Reshaping a nanobody against enamine/imine deaminase

The target, enamine/imine deaminase: MSNRINISSGSEWEPKIGYSRAVRIGNQVAVSGTTAPGETLNDQTRAALDTIKAALEEAGASLGDVIRTRMYLRDMSQWEQAALAHGEVFGDIRPATTILEVSSLIDPALLIEIEADAVLS

The starting binder, a 124-residue nanobody: QVQLVESGGGLVQAGDSLRLACAASGITDKNYDSGWFRQAPGKEREYIARINGGDGKTYYADSVKGRYTISRDNAKNTAYLQMNSLKPEDTANYYCAAYVYSDYGFPGAETVYWGQGTQVTVSS

This is the structural model for those sequences.
Amino acid sequence: MSNRINISSGSEWEPKIGYSRAVRIGNQVAVSGTTAPGETLNDQTRAALDTIKAALEEAGASLGDVIRTRMYLRDMSQWEQAALAHGEVFGDIRPATTILEVSSLIDPALLIEIEADAVLS
Amino acid sequence: QVQLVESGGGLVQAGDSLRLACAASGITDKNYDSGWFRQAPGKEREYIARINGGDGKTYYADSVKGRYTISRDNAKNTAYLQMNSLKPEDTANYYCAAYVYSDYGFPGAETVYWGQGTQVTVSS
Repeated sequence: MSNRINISSGSEWEPKIGYSRAVRIGNQVAVSGTTAPGETLNDQTRAALDTIKAALEEAGASLGDVIRTRMYLRDMSQWEQAALAHGEVFGDIRPATTILEVSSLIDPALLIEIEADAVLS
Repeated sequence: QVQLVESGGGLVQAGDSLRLACAASGITDKNYDSGWFRQAPGKEREYIARINGGDGKTYYADSVKGRYTISRDNAKNTAYLQMNSLKPEDTANYYCAAYVYSDYGFPGAETVYWGQGTQVTVSS
């Protein structure tokens, strides 16, 4: 049986709504939708990806193990800011990527939410 | 503005112990988690340890389990990493991290802040 590891964010919301920062089962890692503060979409994307990177590392993975990213934007006209920031992080890794526009995120100041999946060799 | 300052690094011999400190400032909520990561030359950054700011629960990477202890003095806003039985393979730049939520925290929202690092070199 594969070991299950739930990586905690420390948030009181985790037990209340039943989520984790990341979950690892065997060689697979799923990182929860991640947001971050920042003035611009580029700033928020970079900060969210840095948080995702740390969560992967806590799970024993790295960015090089990422096979899937999904970026959820408030305003698709700004897509290049998110895409270029993503490219700086994943330029050599090149995960399967989705970018979509959504009608809202949990707070009006948030411009992007990102989730990631990883598979260790 | 959140700032983290590491100290306590240096040159030691295999088998020695070191204690790293990470002083945090600019965090208004004492209920944040502290962590330690390291990066050896030419290698990817590696997670070491995390301590929950609320309940004090600790977590360790397998590579250091049994040799390292993370602790925190909430009154001083300082996290510590006690490193025992050091090996040459522990040579790295050690970074502390703070996982900070806002007072209104919503699911999936945390910010990770980093220190500048403190070098630990373990000679054989």

The site spans a helical face of the target, including D50, T51, E57 and E58, along with strand residue R21 and the loops around S9 and Y19. At the start, the binder's framework lies against the helix, R50 in its CDR2 loop pairs with target E58, and its long CDR3 loop reaches across to target Y19 and R21. Numbering is sequential along each chain and follows no antibody scheme.

All structures and outcomes here are computed predictions, with nothing measured in a lab. Each round makes substitutions in the incumbent, the best binder so far, and is judged against it.

1. With Y104G in CDR3, the binder is predicted to bind the target more readily, and the variant becomes the incumbent. Neither tyrosine nor glycine makes a lasting contact here, and binder R50 stops resting against target S9. The contacts do not explain the gain.

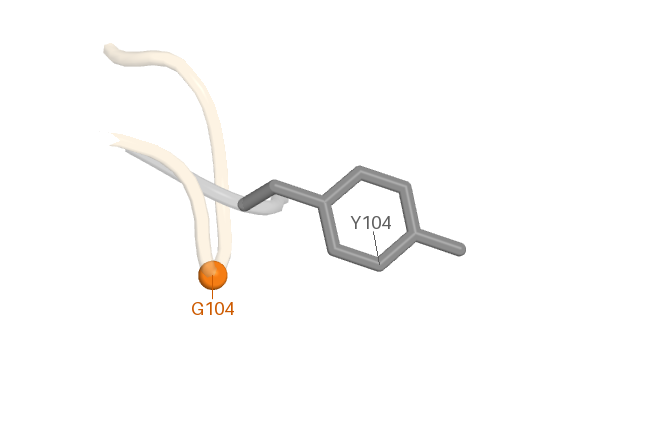
Y104G is shown with the old side chain in gray and the new residue in orange, with no target residue (blue in the close-ups) near enough to draw. Here and below, any dashes link polar atoms that lie close in one sampled model; only those that persist from model to model count as bonds in the text.

2. Carrying Y99R and T111L in CDR3, the binder forms a far weaker predicted interaction, so the incumbent stays. Binder Y99 had hydrogen-bonded to target E58 and packed against it, while T111 only grazed target P37 and T51. The variant cannot be placed reliably, and neither substitution can be singled out.

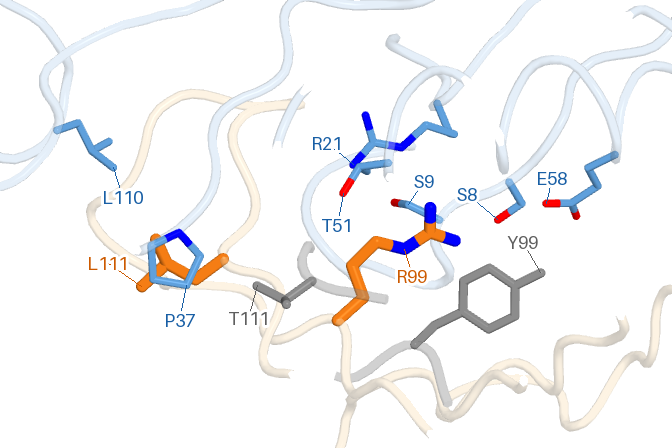
Y99R and T111L are shown with target residues including P37, T51 and E58.

3. According to the prediction, P107L and A109V make the binder far worse at holding the target, and both are dropped. In CDR3, P107 had nestled among target W13, I17, Y19 and I106, with A109 brushing target T35. Larger side chains may crowd these loops, but there is no dependable pose to confirm it.

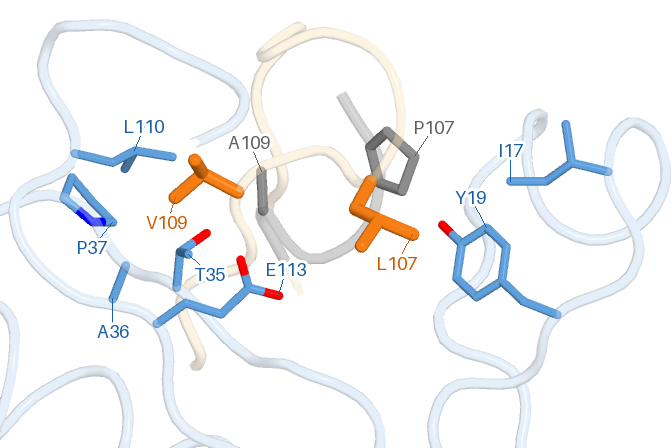
P107L and A109V appear near target I17, Y19 and T35.

4. With Y101F, G105R, F106I and G108P in CDR3, predicted affinity sinks far below the incumbent's, and the set is discarded. Binder Y101 had hydrogen-bonded to the target S9 backbone, and F106 lay against target I106, D107 and L110. The backbone of binder G105 bonded to target W13, and that of G108 to target Y19 and T35. Replacing glycines could disrupt such close approaches, though the variant has no trustworthy pose and the blame cannot be divided.

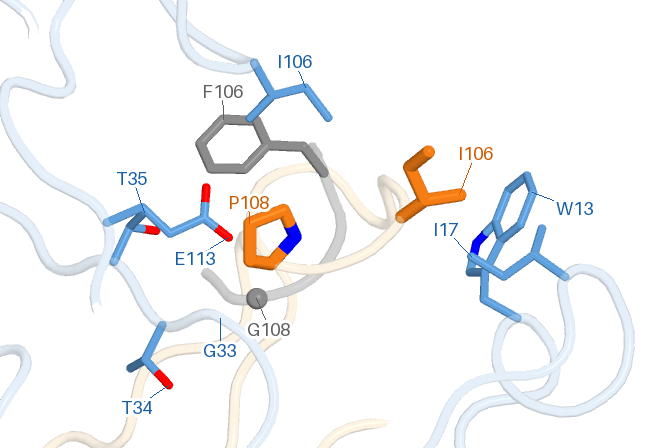
G108P and F106I are drawn with target residues including W13, T35 and I106.

5. If F106Y were made alone, binding would be expected to stay about the same, so the incumbent holds. Either ring lies against target I106, D107 and L110, suggesting that the hydroxyl adds little. Binder E44 loses a hydrogen bond to target S62 at no evident cost.

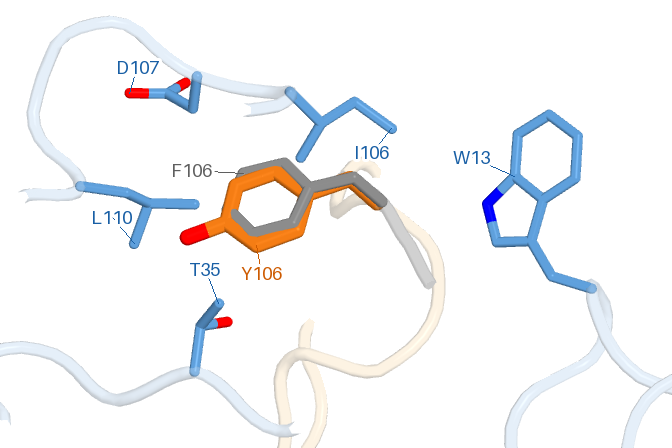
F106Y is shown beside target I106, D107 and L110.

6. For predicted binding, Y101N with F106Y is beneficial, and both carry forward. Binder N101 only skims target S9, G10 and S11, giving up the tyrosine's packing and hydrogen bond. Binder Y106 keeps the ring's contacts, and framework F37 gains packing against target A54. Since F106Y alone is neutral, Y101N probably supplies the gain, perhaps by letting the binder settle differently.

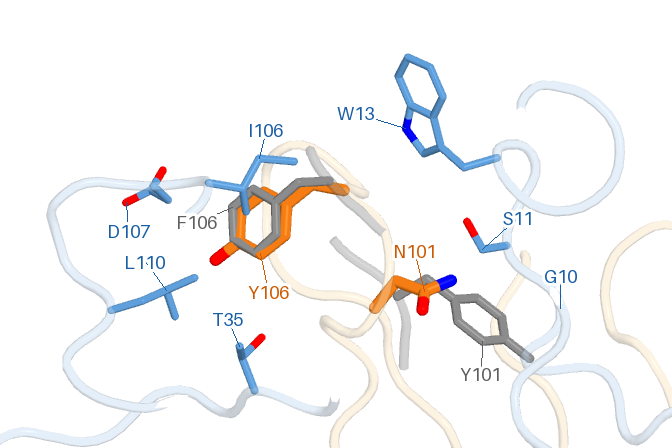
F106Y and Y101N appear with target residues including G10, S11 and I106.

7. Given P107V, the binder is predicted to bind far less readily, and proline stays. Valine still meets target I17 and Y19 but misses W13, while binder Y106 loses target L110. In this version of the loop, proline's rigid ring may position both itself and its neighbor.

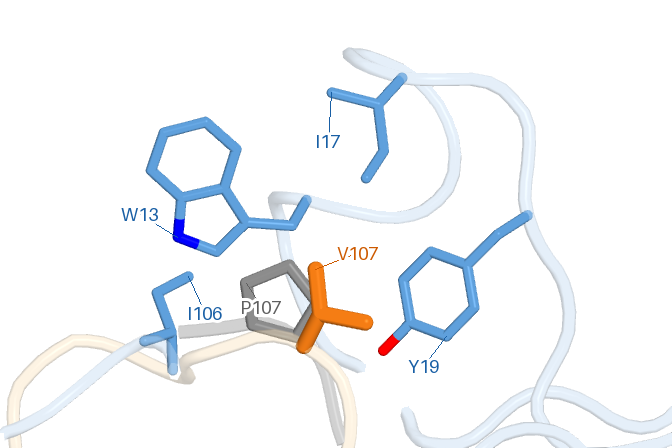
P107V is shown among target W13, I17, Y19 and I106.

8. Carrying Y99R, Y106F and T111D, the binder forms a far weaker modelled interaction, and the incumbent remains. No credible pose emerges. Binder Y99 had bonded to target E58, Y106 lay on the patch around target I106, and T111 rested on target P37. The ring swap is neutral in round 5, so suspicion falls on the newly charged positions.

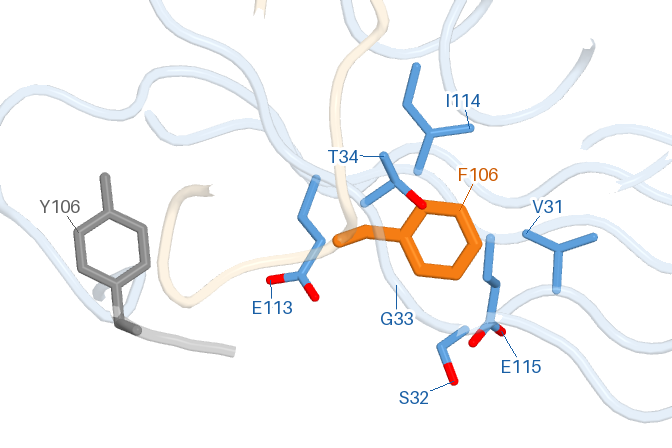
Y106F, with the variant laid onto the earlier design's pose, appears near target S32, G33, T34 and E113.

9. According to the prediction, N52Y in CDR2 makes the binder far worse at holding the target, and it is set aside. Asparagine had brushed target G10, and tyrosine merely brushes target S8 and E58. Framework R45 also loses its packing against target E57, so the ring may fit poorly in these surroundings.

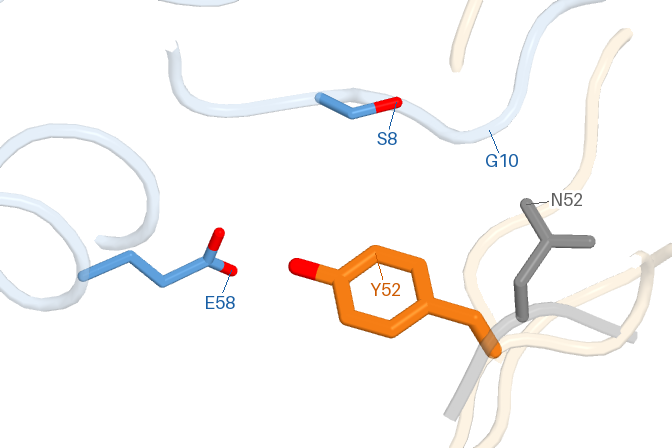
N52Y is shown with target S8, G10 and E58.

10. The predicted affinity of the R50K, S102T and D103G variant rises above the incumbent's, and it takes over. Binder K50 keeps the salt bridge to target E58 and the bond to the S8 backbone, but not the bond to S9. Binder T102 grazes target P37, while position 103 remains out of steady contact.

Elsewhere, binder D33 gains a bond to the target G10 backbone, and V112 engages target D50 and T51, though G108 loses its backbone pairing with target T35. No single substitution can take the credit.

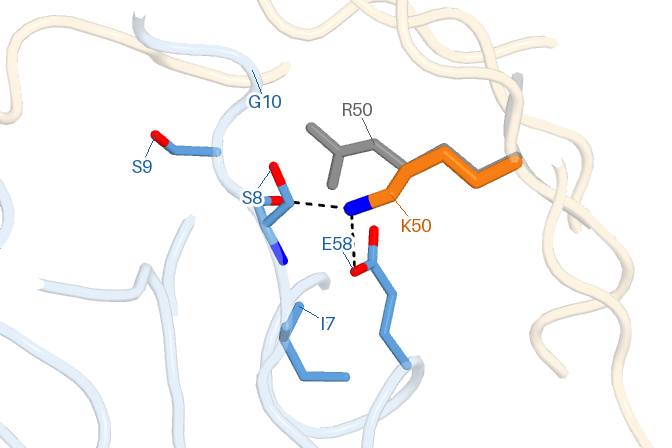
R50K appears beside target S8, S9 and E58.

11. If D33N, K50R, N52D and T111V were made, binding would be expected to suffer, so none is kept. In CDR1, N33 bonds to the backbone of target S8 instead of G10. Binder R50 holds target E58 but loses S8, and D52 has no steady partner. Binder V111 still packs against target A36 and P37 but lacks the hydroxyl to bond with T51. These lost bonds may contribute.

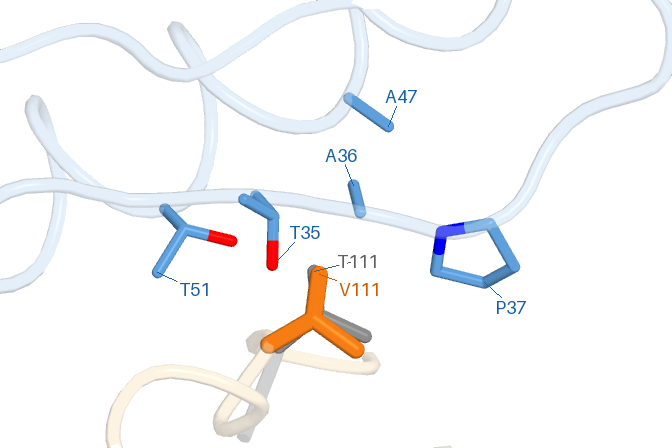
T111V is shown with target A36, P37 and T51.

12. For predicted binding, Y99S, Y106F and P107M together are very harmful, and the incumbent stands. Serine is probably too short to copy tyrosine's bond to target E58, and methionine lacks the rigidity proline had beside target W13 and Y19. The ring swap seems a less likely cause, but without a reliable pose this remains inference.

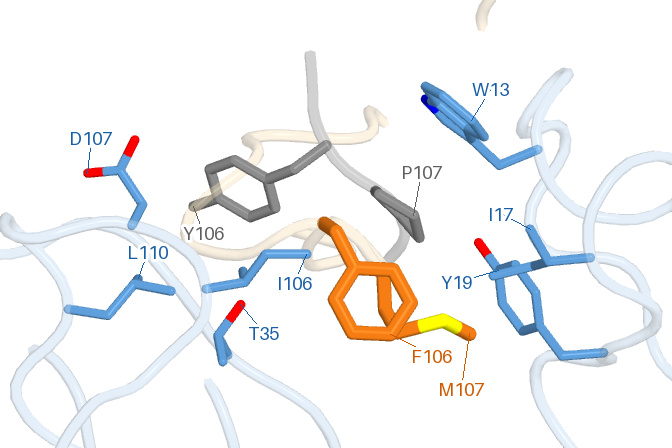
Y106F and P107M, laid onto the earlier design's pose, appear with target W13, Y19 and I106.

13. With D33N, N52Y, P107V and A109S, the binder is predicted to bind more readily, and all four carry forward. Binder N33 bonds to the backbone of target S9 instead of G10, and Y52 now lies along target S8 to G10, bonding to the S8 backbone. Binder V107 retains only target Y19, while S109, like the alanine, just brushes target T35.

Binder G105 switches its backbone bond from target W13 to S11, G108 trades target Y19 for renewed backbone pairing with T35, T102 settles on target P37, and Y106 loses target D107. N52Y and P107V each fare badly alone in an earlier incumbent, so their effects appear to depend on the surrounding sequence.

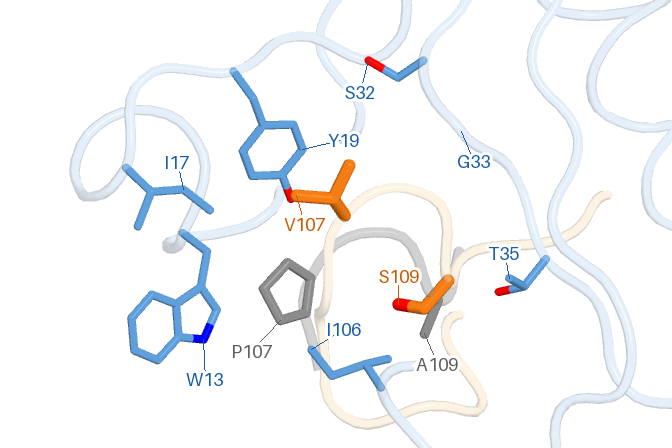
P107V and A109S are shown with target residues including W13, Y19 and T35.

14. Carrying Y99P, Y106P, G108A and V112M, the binder forms a far weaker computed interaction, and the variant is dropped. It has no dependable pose. The prolines remove rings that met target E58 and I106, while alanine and methionine add bulk where the backbone bonded to target T35 and T51. Any of these could matter.

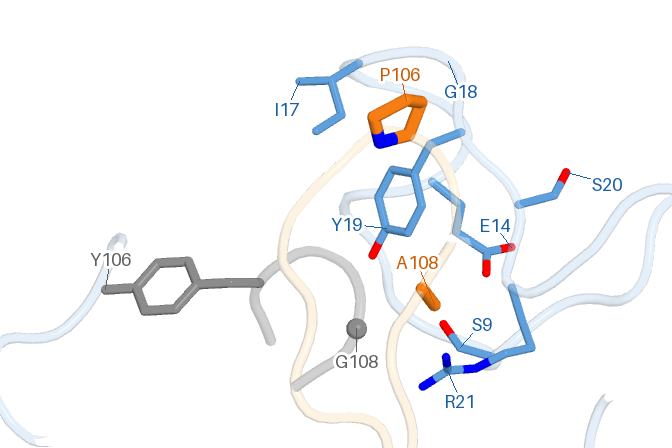
Y106P and G108A, laid onto the earlier design's pose, appear near target I17, Y19 and R21.

15. According to the prediction, Y52N makes the binder about as good at holding the target as before, and tyrosine stays. Asparagine gives up the packing and hydrogen bond, only grazing target S8 and G10. The tyrosine's contacts therefore seem dispensable, and unlikely to explain the gain in round 13.

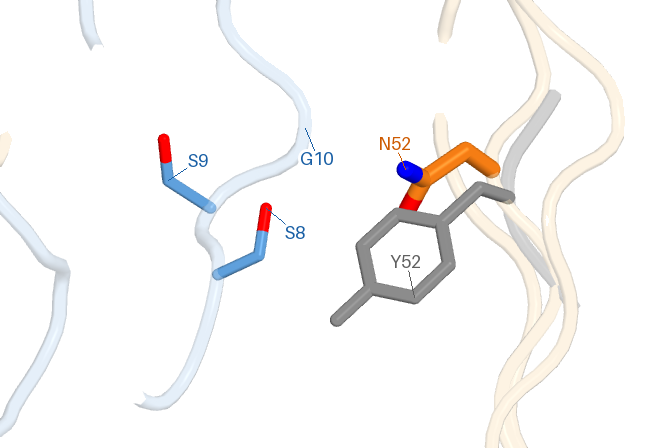
Y52N is shown beside target S8, S9 and G10.

16. The E110L variant's predicted affinity sinks far below the incumbent's, so glutamate remains. This CDR3 residue had formed a salt bridge and a backbone hydrogen bond with target R21. Leucine rests on target S9 instead, and binder V112 loses its packing against target D50. As a lone substitution, it points to the charge pair as an anchor.

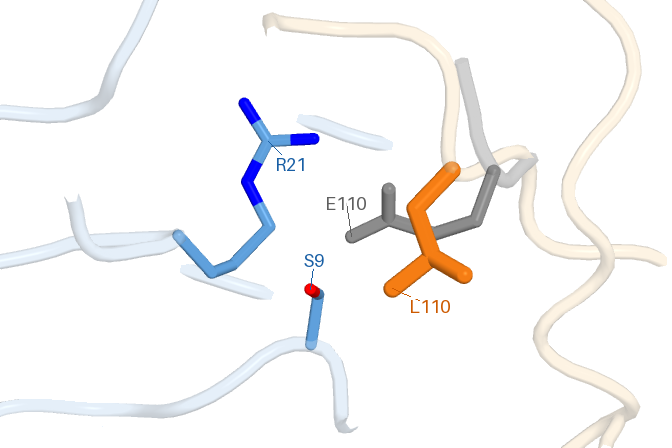
E110L appears with target S9 and R21.

17. If Y106T, E110L and T111A were made, predicted binding would be badly compromised, and the incumbent is kept. Binder T106 scarcely reaches target I106, and A111 keeps target P37 but loses A36 and the bond to T51. Binder L110 makes backbone bonds to target T35 and T51 but abandons R21, while V112 loses target D50 and T51. Round 16 suggests that E110L could be damaging enough by itself.

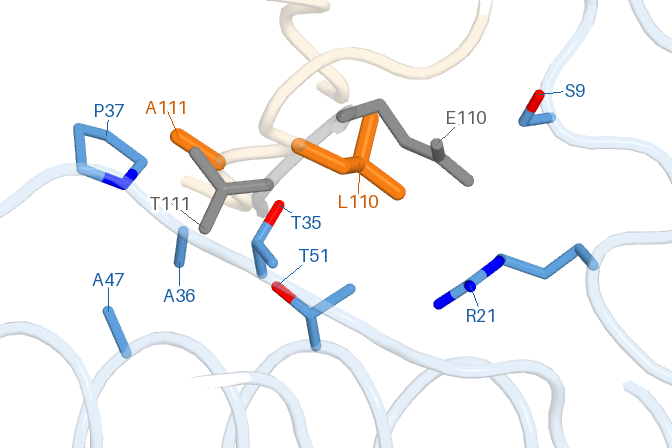
E110L and T111A are shown with target residues including R21, P37 and T51.

The best design overall comes from round 13 and is predicted to bind far better than the start. It carries D33N, R50K, N52Y, Y101N, S102T, D103G, Y104G, F106Y, P107V and A109S.

Its sequence: QVQLVESGGGLVQAGDSLRLACAASGITDKNYNSGWFRQAPGKEREYIAKIYGGDGKTYYADSVKGRYTISRDNAKNTAYLQMNSLKPEDTANYYCAAYVNTGGGYVGSETVYWGQGTQVTVSS

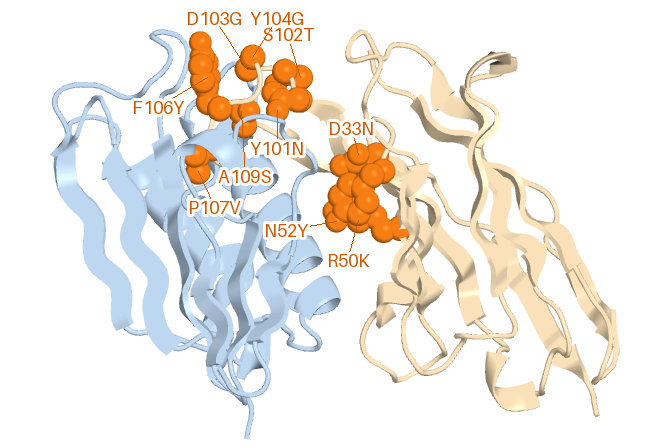
The final complex shows the target in pale blue, the binder in pale orange and the side chains that differ from the start as orange spheres.

The predictions favor complementary charges on this target: glutamate at binder 110 for target R21, a basic residue at binder 50 for target E58, and framework R45 for target E57. Framework aromatics F37, Y47 and W114 line the same helix. Binder Y99 also bonds to target E58, and every variant replacing it fares far worse, although none changes it alone.

Along CDR3, the favored designs have an aromatic ring at 106 for target I106, glycine at 108 for backbone bonding to target T35, and threonine at 111 and valine at 112 beside target T51. Asparagine at binder 101 and glycine at 104 are preferred to tyrosine. Binder 107 suits a compact nonpolar residue against target Y19, though valine there, like tyrosine at 52, succeeds only alongside other substitutions. The predictions argue most clearly against removing the acid at binder 110, and more tentatively against enlarging residues 107 and 108.